# A nanobody against a cyanobacterial leucine-rich repeat protein

A tryptophan, the only one in the target sequence, sat on a loop at this binding site, among arginines, small polar residues and aromatic side chains on nearby strands. The target was a leucine-rich repeat domain-containing protein from Cyanophyceae, and the binder was a 120-residue nanobody. All structures and outcomes here were computed, so the rankings reflect predictions rather than measured affinities.

Target sequence: MTAQEVLELIQRAKDERAWELDLSNKNLTEIPPEIAQLTSLPRLDLGHNQIREIPEALAQLTSLQGLYLNNNQIRKIPGALAQLTSLRFLLLSNNPGDLRRNNIPARQSLCRRIRQAINGTLSKRKSPARNQQR

Starting nanobody: QVQLQESGGGLVQAGGSLRLSCAASGSTISDDIMGWYRQAPGKQRELLASINPNGITDYADSVKDRFTISRDNAKNTVYLQINSLKPEDTAVYYCNSRYIPEYGKPESYWGQGTQVTVSS

Folding the sequences together gives this model.
Amino acid sequence: MTAQEVLELIQRAKDERAWELDLSNKNLTEIPPEIAQLTSLPRLDLGHNQIREIPEALAQLTSLQGLYLNNNQIRKIPGALAQLTSLRFLLLSNNPGDLRRNNIPARQSLCRRIRQAINGTLSKRKSPARNQQR
Amino acid sequence: QVQLQESGGGLVQAGGSLRLSCAASGSTISDDIMGWYRQAPGKQRELLASINPNGITDYADSVKDRFTISRDNAKNTVYLQINSLKPEDTAVYYCNSRYIPEYGKPESYWGQGTQVTVSS
């Protein structure tokens, strides 16, 4: 997918106040900086790309409830992601193994605390499984 | 499974104010994106205001600075303060709850609405 096509998807998601932006499997090597404009976006799928870095600007998406970064080339989780206090779902599987060694206590603690803050509500709320591809 | 009940509508003079309430039952709404919409006769339903679980709000330009959305998660309730009312604000006002699951479409629930009528 070209950079211009990605920018058009971002602009459309902003204009429509979309509940999700799906940029999975787009052969992305970086997270486009324009993504920071989606301050109201609840769910962002960047899985199955070749992303190497998570920009600190991603922390501007303070309405995010789901962030999927699985199956990328990410080596470092910026501390700014702790600002995503609404985050309920964080997928980081299948990224370089050193990621867990270099920052495992902080990243595990961040993920655990975010999941713990969400689990009390999730355990009382049913989520029908309509999407079989994830 | 979430049920929403709006209240607080009625007849009000132009320039007046009302406080609309949306009480939720069946499930908590603390993780939900809550919204207020309105629909006048012959028009499409329009989004007025939304509030995320973390308290971030968004407003339509037409009501910016006159309407204020808020939430009280302890009471499982959302409010819309509607000030400086004009006759063109006359409509049925609806509460909406949107829950974002881990996968799949959002779950969306609507109340039955409350009538607001603004006299000149």

Numbering runs sequentially along each chain, without antibody conventions. Each design was made from the best one so far, called the parent, and was compared with it. All edits were in the binder, whose three binding loops are CDR1, CDR2 and CDR3.

## CDR3, CDR2 and the repeat surface

Design 1 made two CDR3 edits, I to A at position 100 and Y to H at position 103, and ranked far lower. The binder's I100 had rested against target P42, R43 and Q65, with a backbone hydrogen bond to R88, while binder Y103 only grazed the surface. No reliable pose emerged. Shrinking the isoleucine was the likelier cause, although neither edit was tested alone.

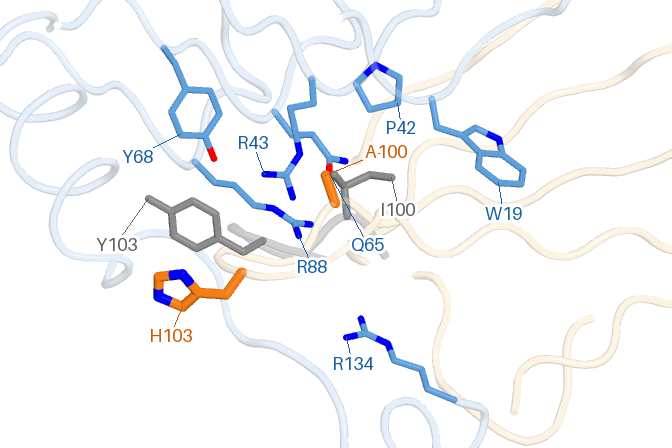
I to A at position 100 and Y to H at position 103 near target P42, R43 and Q65, with old side chains gray, new ones orange and target residues blue. These views use one predicted model apiece and draw its polar contacts as dashes; the description keeps to bonds found in a majority of the models.

Design 2 combined P to I at position 53 in CDR2 with E to M at position 102 in CDR3. It was a better predicted binder and became the parent. Proline had just brushed target Q65, whereas isoleucine packed against Q65, S86 and R88. Methionine retained the backbone bond to target Y68 and the contact with F89, but lost the backbone bond to R43. An uncharged, flexible side chain plausibly suited this aromatic patch, though the pose also shifted and either edit could have supplied the gain.

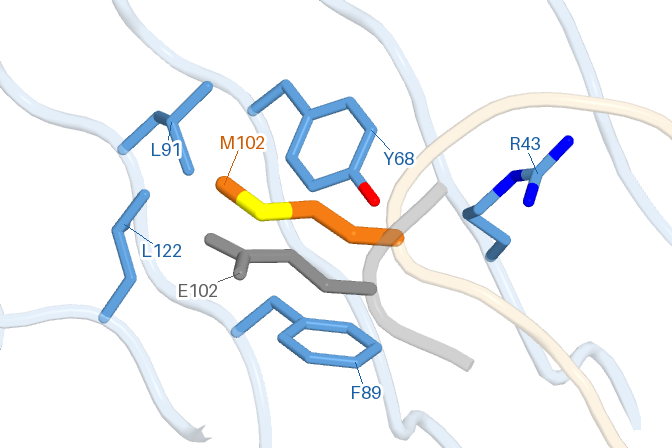
E to M at position 102, with target R43, Y68, F89 and L91.

In design 3, two CDR3 edits, P to R at position 101 and K to P at position 105, were together predicted to be beneficial and were carried forward. Position 101 kept its backbone bond to target R43. Lysine had made no lasting contact, but the new proline lay against the target's tryptophan, W19. Proline rings stack well on aromatic faces, which may have outweighed the packing lost elsewhere, including that of binder I33 on W19.

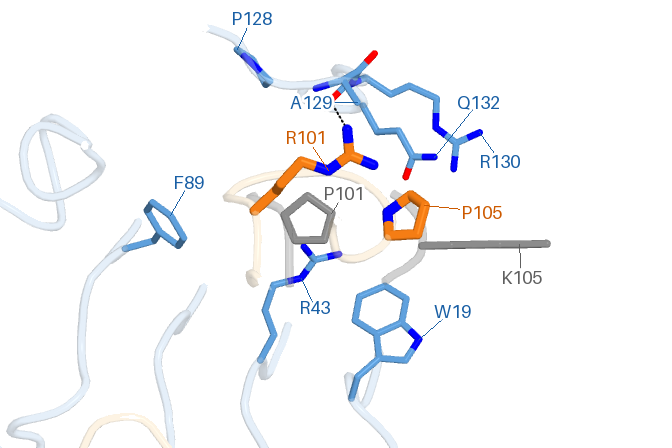
P to R at position 101 and K to P at position 105, with target W19 and R43.

Design 4 changed N to H at position 52 and I to G at position 56 in CDR2, along with E to D at position 107 in CDR3. It ranked higher and became the parent. Histidine traded a hydrogen bond to target S63 for packing against S40 and S63, while positions 56 and 107 gave up marginal contacts. Binder N54 exchanged a hydrogen bond to target T85 for one to the T62 backbone, and binder D58 gained one to target S40. CDR2 may therefore have settled more closely against these small polar residues.

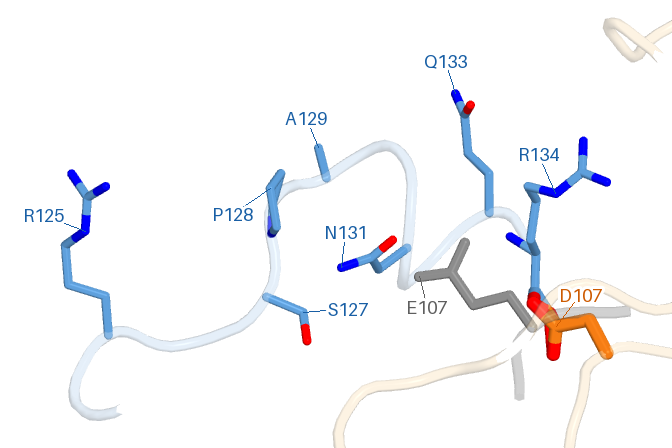
E to D at position 107, with target R125, A129 and R134.

Design 5 paired N to Q at position 54 in CDR2 with M to V at position 102 in CDR3, and was predicted to bind much worse. Glutamine packed on target T85 and S86 but lacked asparagine's hydrogen bonds to T62 and S86, perhaps because its amide reached too far. The shorter, branched valine kept the backbone bond to target Y68 and packed on Y68, F89 and T121, but no longer reached L91.

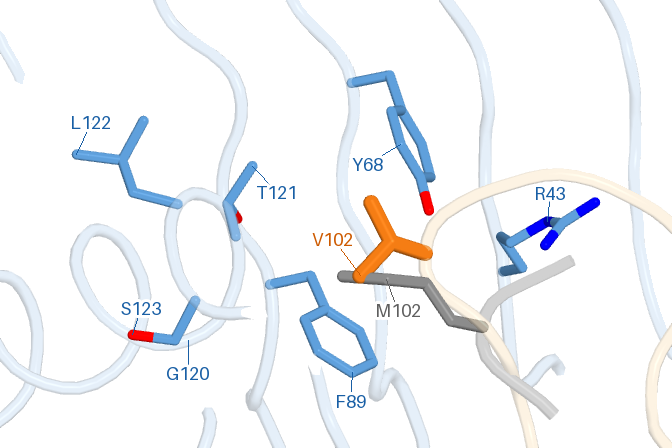
M to V at position 102, with target Y68, F89 and T121.

## Around the target's R88

Design 6, with Y to I at position 99 and G to H at position 104 in CDR3, was a far poorer predicted binder. The tyrosine had hydrogen-bonded to target R88 and packed against R88 and R130, as an aromatic ring readily does with arginine. Isoleucine made no stable contact. Position 104 kept its backbone bond to target R43, but the pose shifted and binder I53 and I100 lost their contacts with R88. A new salt bridge from binder D31 to R88 apparently did not compensate.

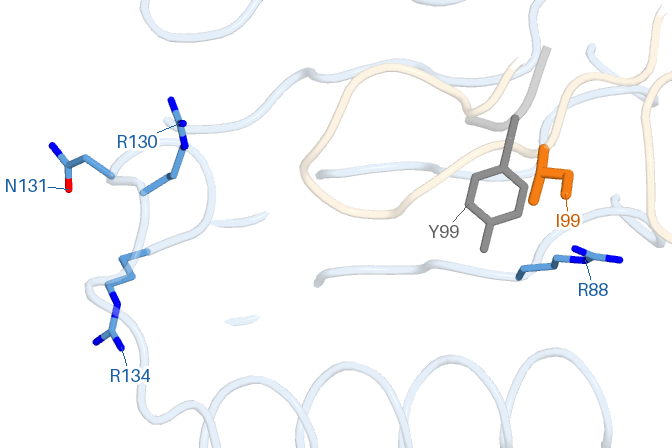
Y to I at position 99, with target R88 and R130.

Design 7 made three edits: I to P at position 53 in CDR2, and G to R at position 104 and Y to V at position 109 in CDR3. It ranked lower. In a shifted pose, the restored proline only skimmed target Q65 and S86 and missed R88, consistent with isoleucine filling that space better. Position 104 again kept its backbone bond, and neither residue at 109 engaged the target.

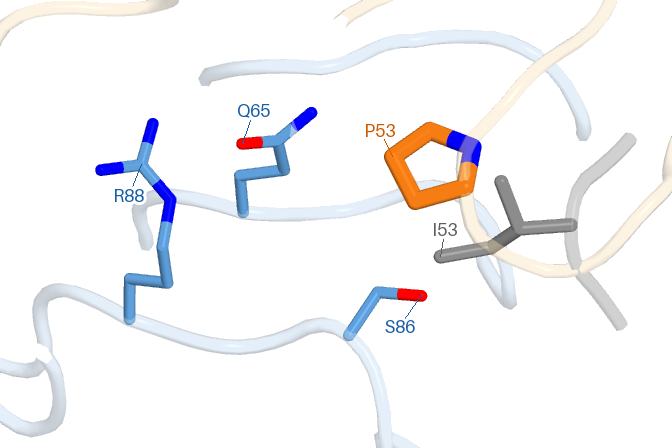
I to P at position 53, with target Q65, S86 and R88.

For design 8, S to Y at position 27 in CDR1 and Y to Q at position 99 in CDR3 were jointly predicted to be deleterious. The new tyrosine reached target R130, where serine had made no steady contact. Glutamine packed on target K126 and R130 but left R88, suggesting that contacts near the target's C-terminus were a poor substitute.

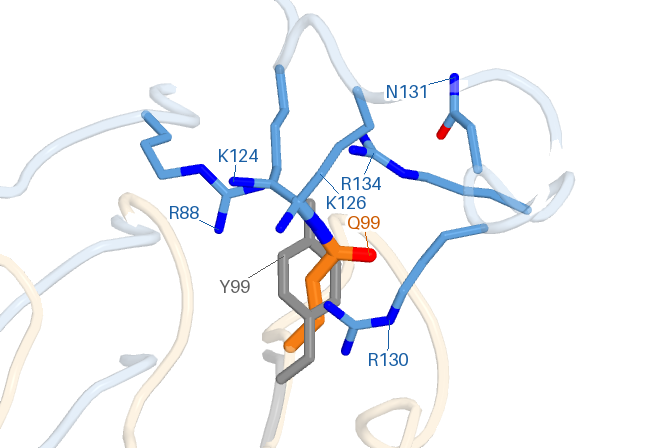
Y to Q at position 99, with target R88, K126 and R130.

Design 9 edited CDR3 with Y to K at position 99, I to L at position 100 and Y to E at position 103, and ranked much lower. The pose shifted, but leucine preserved isoleucine's contacts and added packing on target R43, and position 103 stayed peripheral. Lysine lost the tyrosine's contacts, and its positive charge was probably unwelcome beside target R88 and R130.

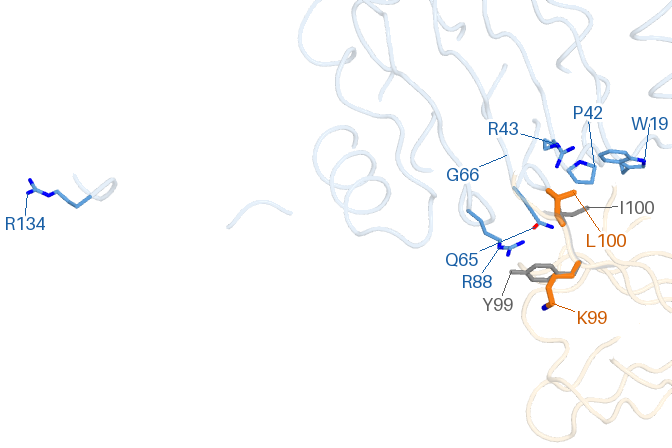
Y to K at position 99 and I to L at position 100, with target P42, R43, Q65 and R88.

## CDR1 and the edges of the site

Design 10 carried S to T at position 27 and D to Y at position 31 in CDR1, plus D to S at position 58 in CDR2. It was predicted to bind far worse and yielded no dependable pose. Neither CDR1 residue had held the target in the parent, but binder D58 had formed a salt bridge with target R17 and a hydrogen bond with S40. Removing that charge was a plausible cause, though the bulky tyrosine could also have interfered.

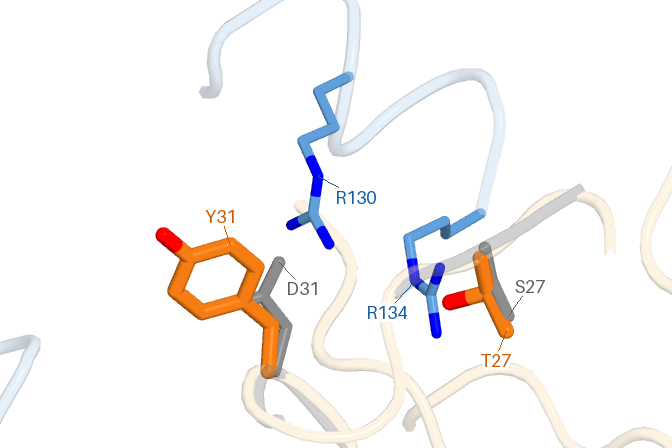
S to T at position 27 and D to Y at position 31, overlaid on the parent's pose with target R130 and R134.

In design 11, D to Q at position 31 in CDR1 and D to S at position 107 in CDR3 were predicted to be neutral, and the parent was retained. Neither aspartate had a persistent contact. Glutamine merely grazed target Q65 and R88, and serine brushed R134, so these two charges appeared dispensable.

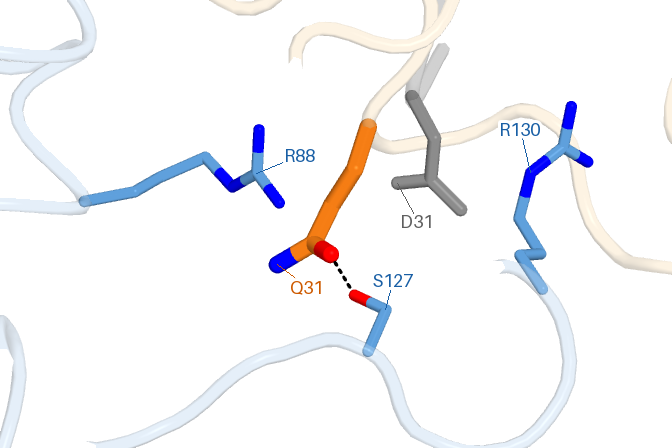
D to Q at position 31, with target R88 and R130.

## The CDR3 and CDR2 contact surfaces

Design 12 introduced Y to P at position 99 and I to D at position 100 in CDR3, and ranked far below the parent. It could not be placed confidently on the target. Proline removed the ring and hydroxyl that had met target R88, while aspartate put a charge where isoleucine had packed against target P42 and Q65.

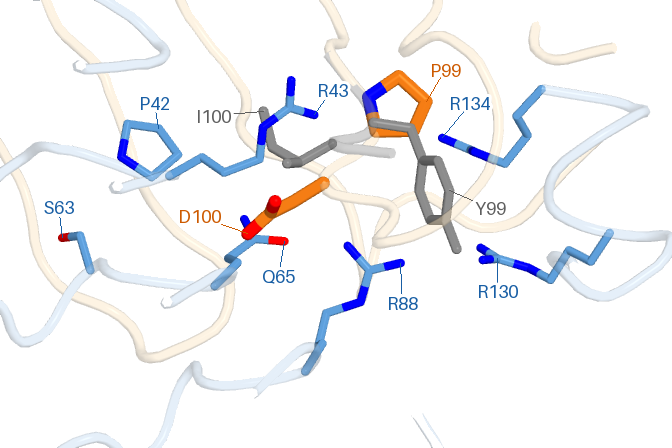
Y to P at position 99 and I to D at position 100, overlaid on the parent's pose with target P42, Q65 and R88.

Design 13 combined N to R at position 54 and Y to W at position 59 in CDR2 with P to M at position 105 in CDR3. It was a much poorer predicted binder, with no trustworthy pose. The original residues had supplied, respectively, hydrogen bonds to target T62 and S86, a backbone bond to R17 and packing on W19. Arginine may have been too long for the asparagine's niche, but the three effects could not be separated.

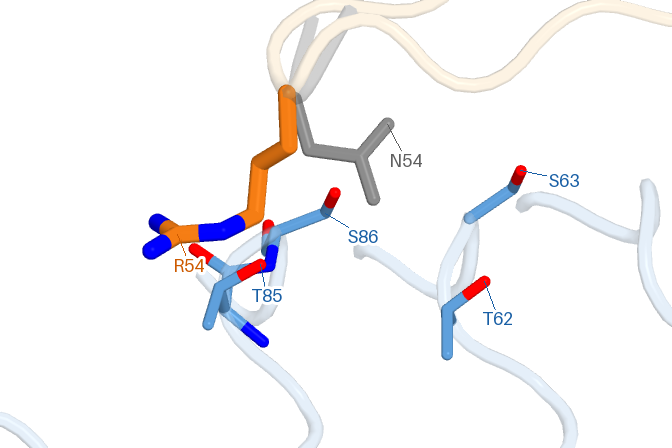
N to R at position 54, overlaid on the parent's pose with target T62, S63, T85 and S86.

Design 14, with S to Y at position 27 in CDR1 and R to S at position 101 in CDR3, was predicted to be strongly deleterious. The pose moved, and the tyrosine now lay against target F89. Position 101 lost its backbone bond to target R43, and binder D58 lost its salt bridge to R17. The contacts did not explain the movement, since serine could in principle have made the same backbone bond.

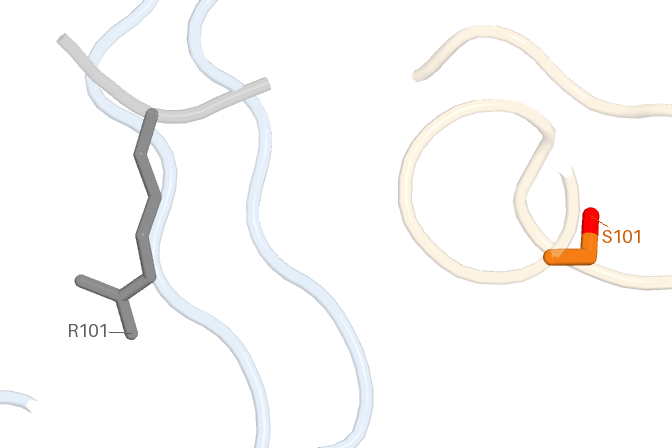
R to S at position 101, with the parent overlaid on the new pose and no target residue close enough to be drawn.

Design 15 made I to N at position 100 and D to G at position 107, both in CDR3, and was predicted to bind far worse. No confident pose was found. Binder D107 had lacked stable contacts and had tolerated serine, so suspicion fell on the polar asparagine, a poor replacement for isoleucine against target P42.

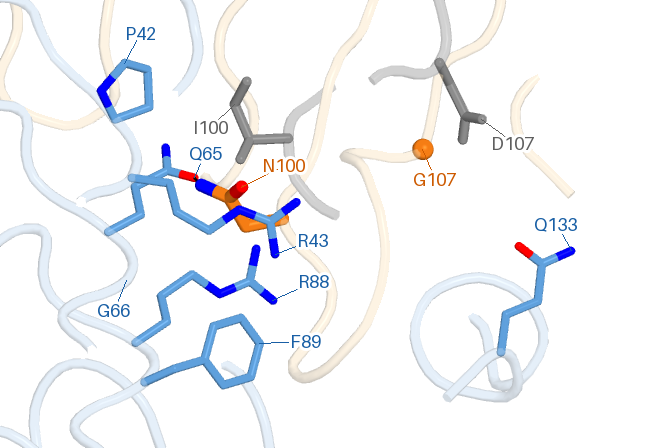
I to N at position 100 and D to G at position 107, with target P42, R43, Q65 and R88.

## The complete interface

Design 4 was the best overall. It carried the edits of designs 2, 3 and 4, ranked far higher than the start and had a confidently predicted interface.

Final nanobody: QVQLQESGGGLVQAGGSLRLSCAASGSTISDDIMGWYRQAPGKQRELLASIHINGGTDYADSVKDRFTISRDNAKNTVYLQINSLKPEDTAVYYCNSRYIRMYGPPDSYWGQGTQVTVSS

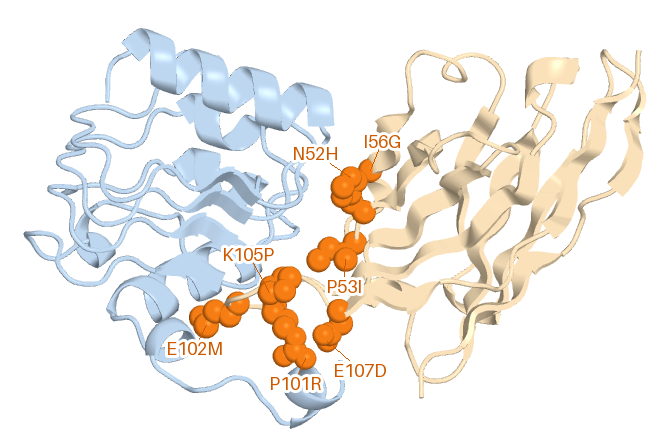
The final complex, with the target pale blue, the binder pale orange and side chains that differ from the start as orange spheres.

Because edits always came in groups, the preferences at single positions remained inferences. In CDR3, the predictions favored tyrosine at 99 against target R88 and R130, and a bulky aliphatic residue at 100 against P42 and Q65. They also favored methionine at 102 over target F89 and L91, prolines at 105 and 106 on W19, and a loop shape that kept the backbone bonds from binder R101 and G104 to target R43.

In CDR2, the predictions favored histidine at 52 beside target S40 and S63, isoleucine at 53 against Q65, S86 and R88, a short amide at 54 for T62 and S86, and aspartate at 58 opposite R17. Positions 31 and 107 appeared to tolerate uncharged polar residues. The edits to avoid, on these predictions, were those that removed the tyrosine at 99, made 100 small or polar, lengthened 54 or took away the charge at 58.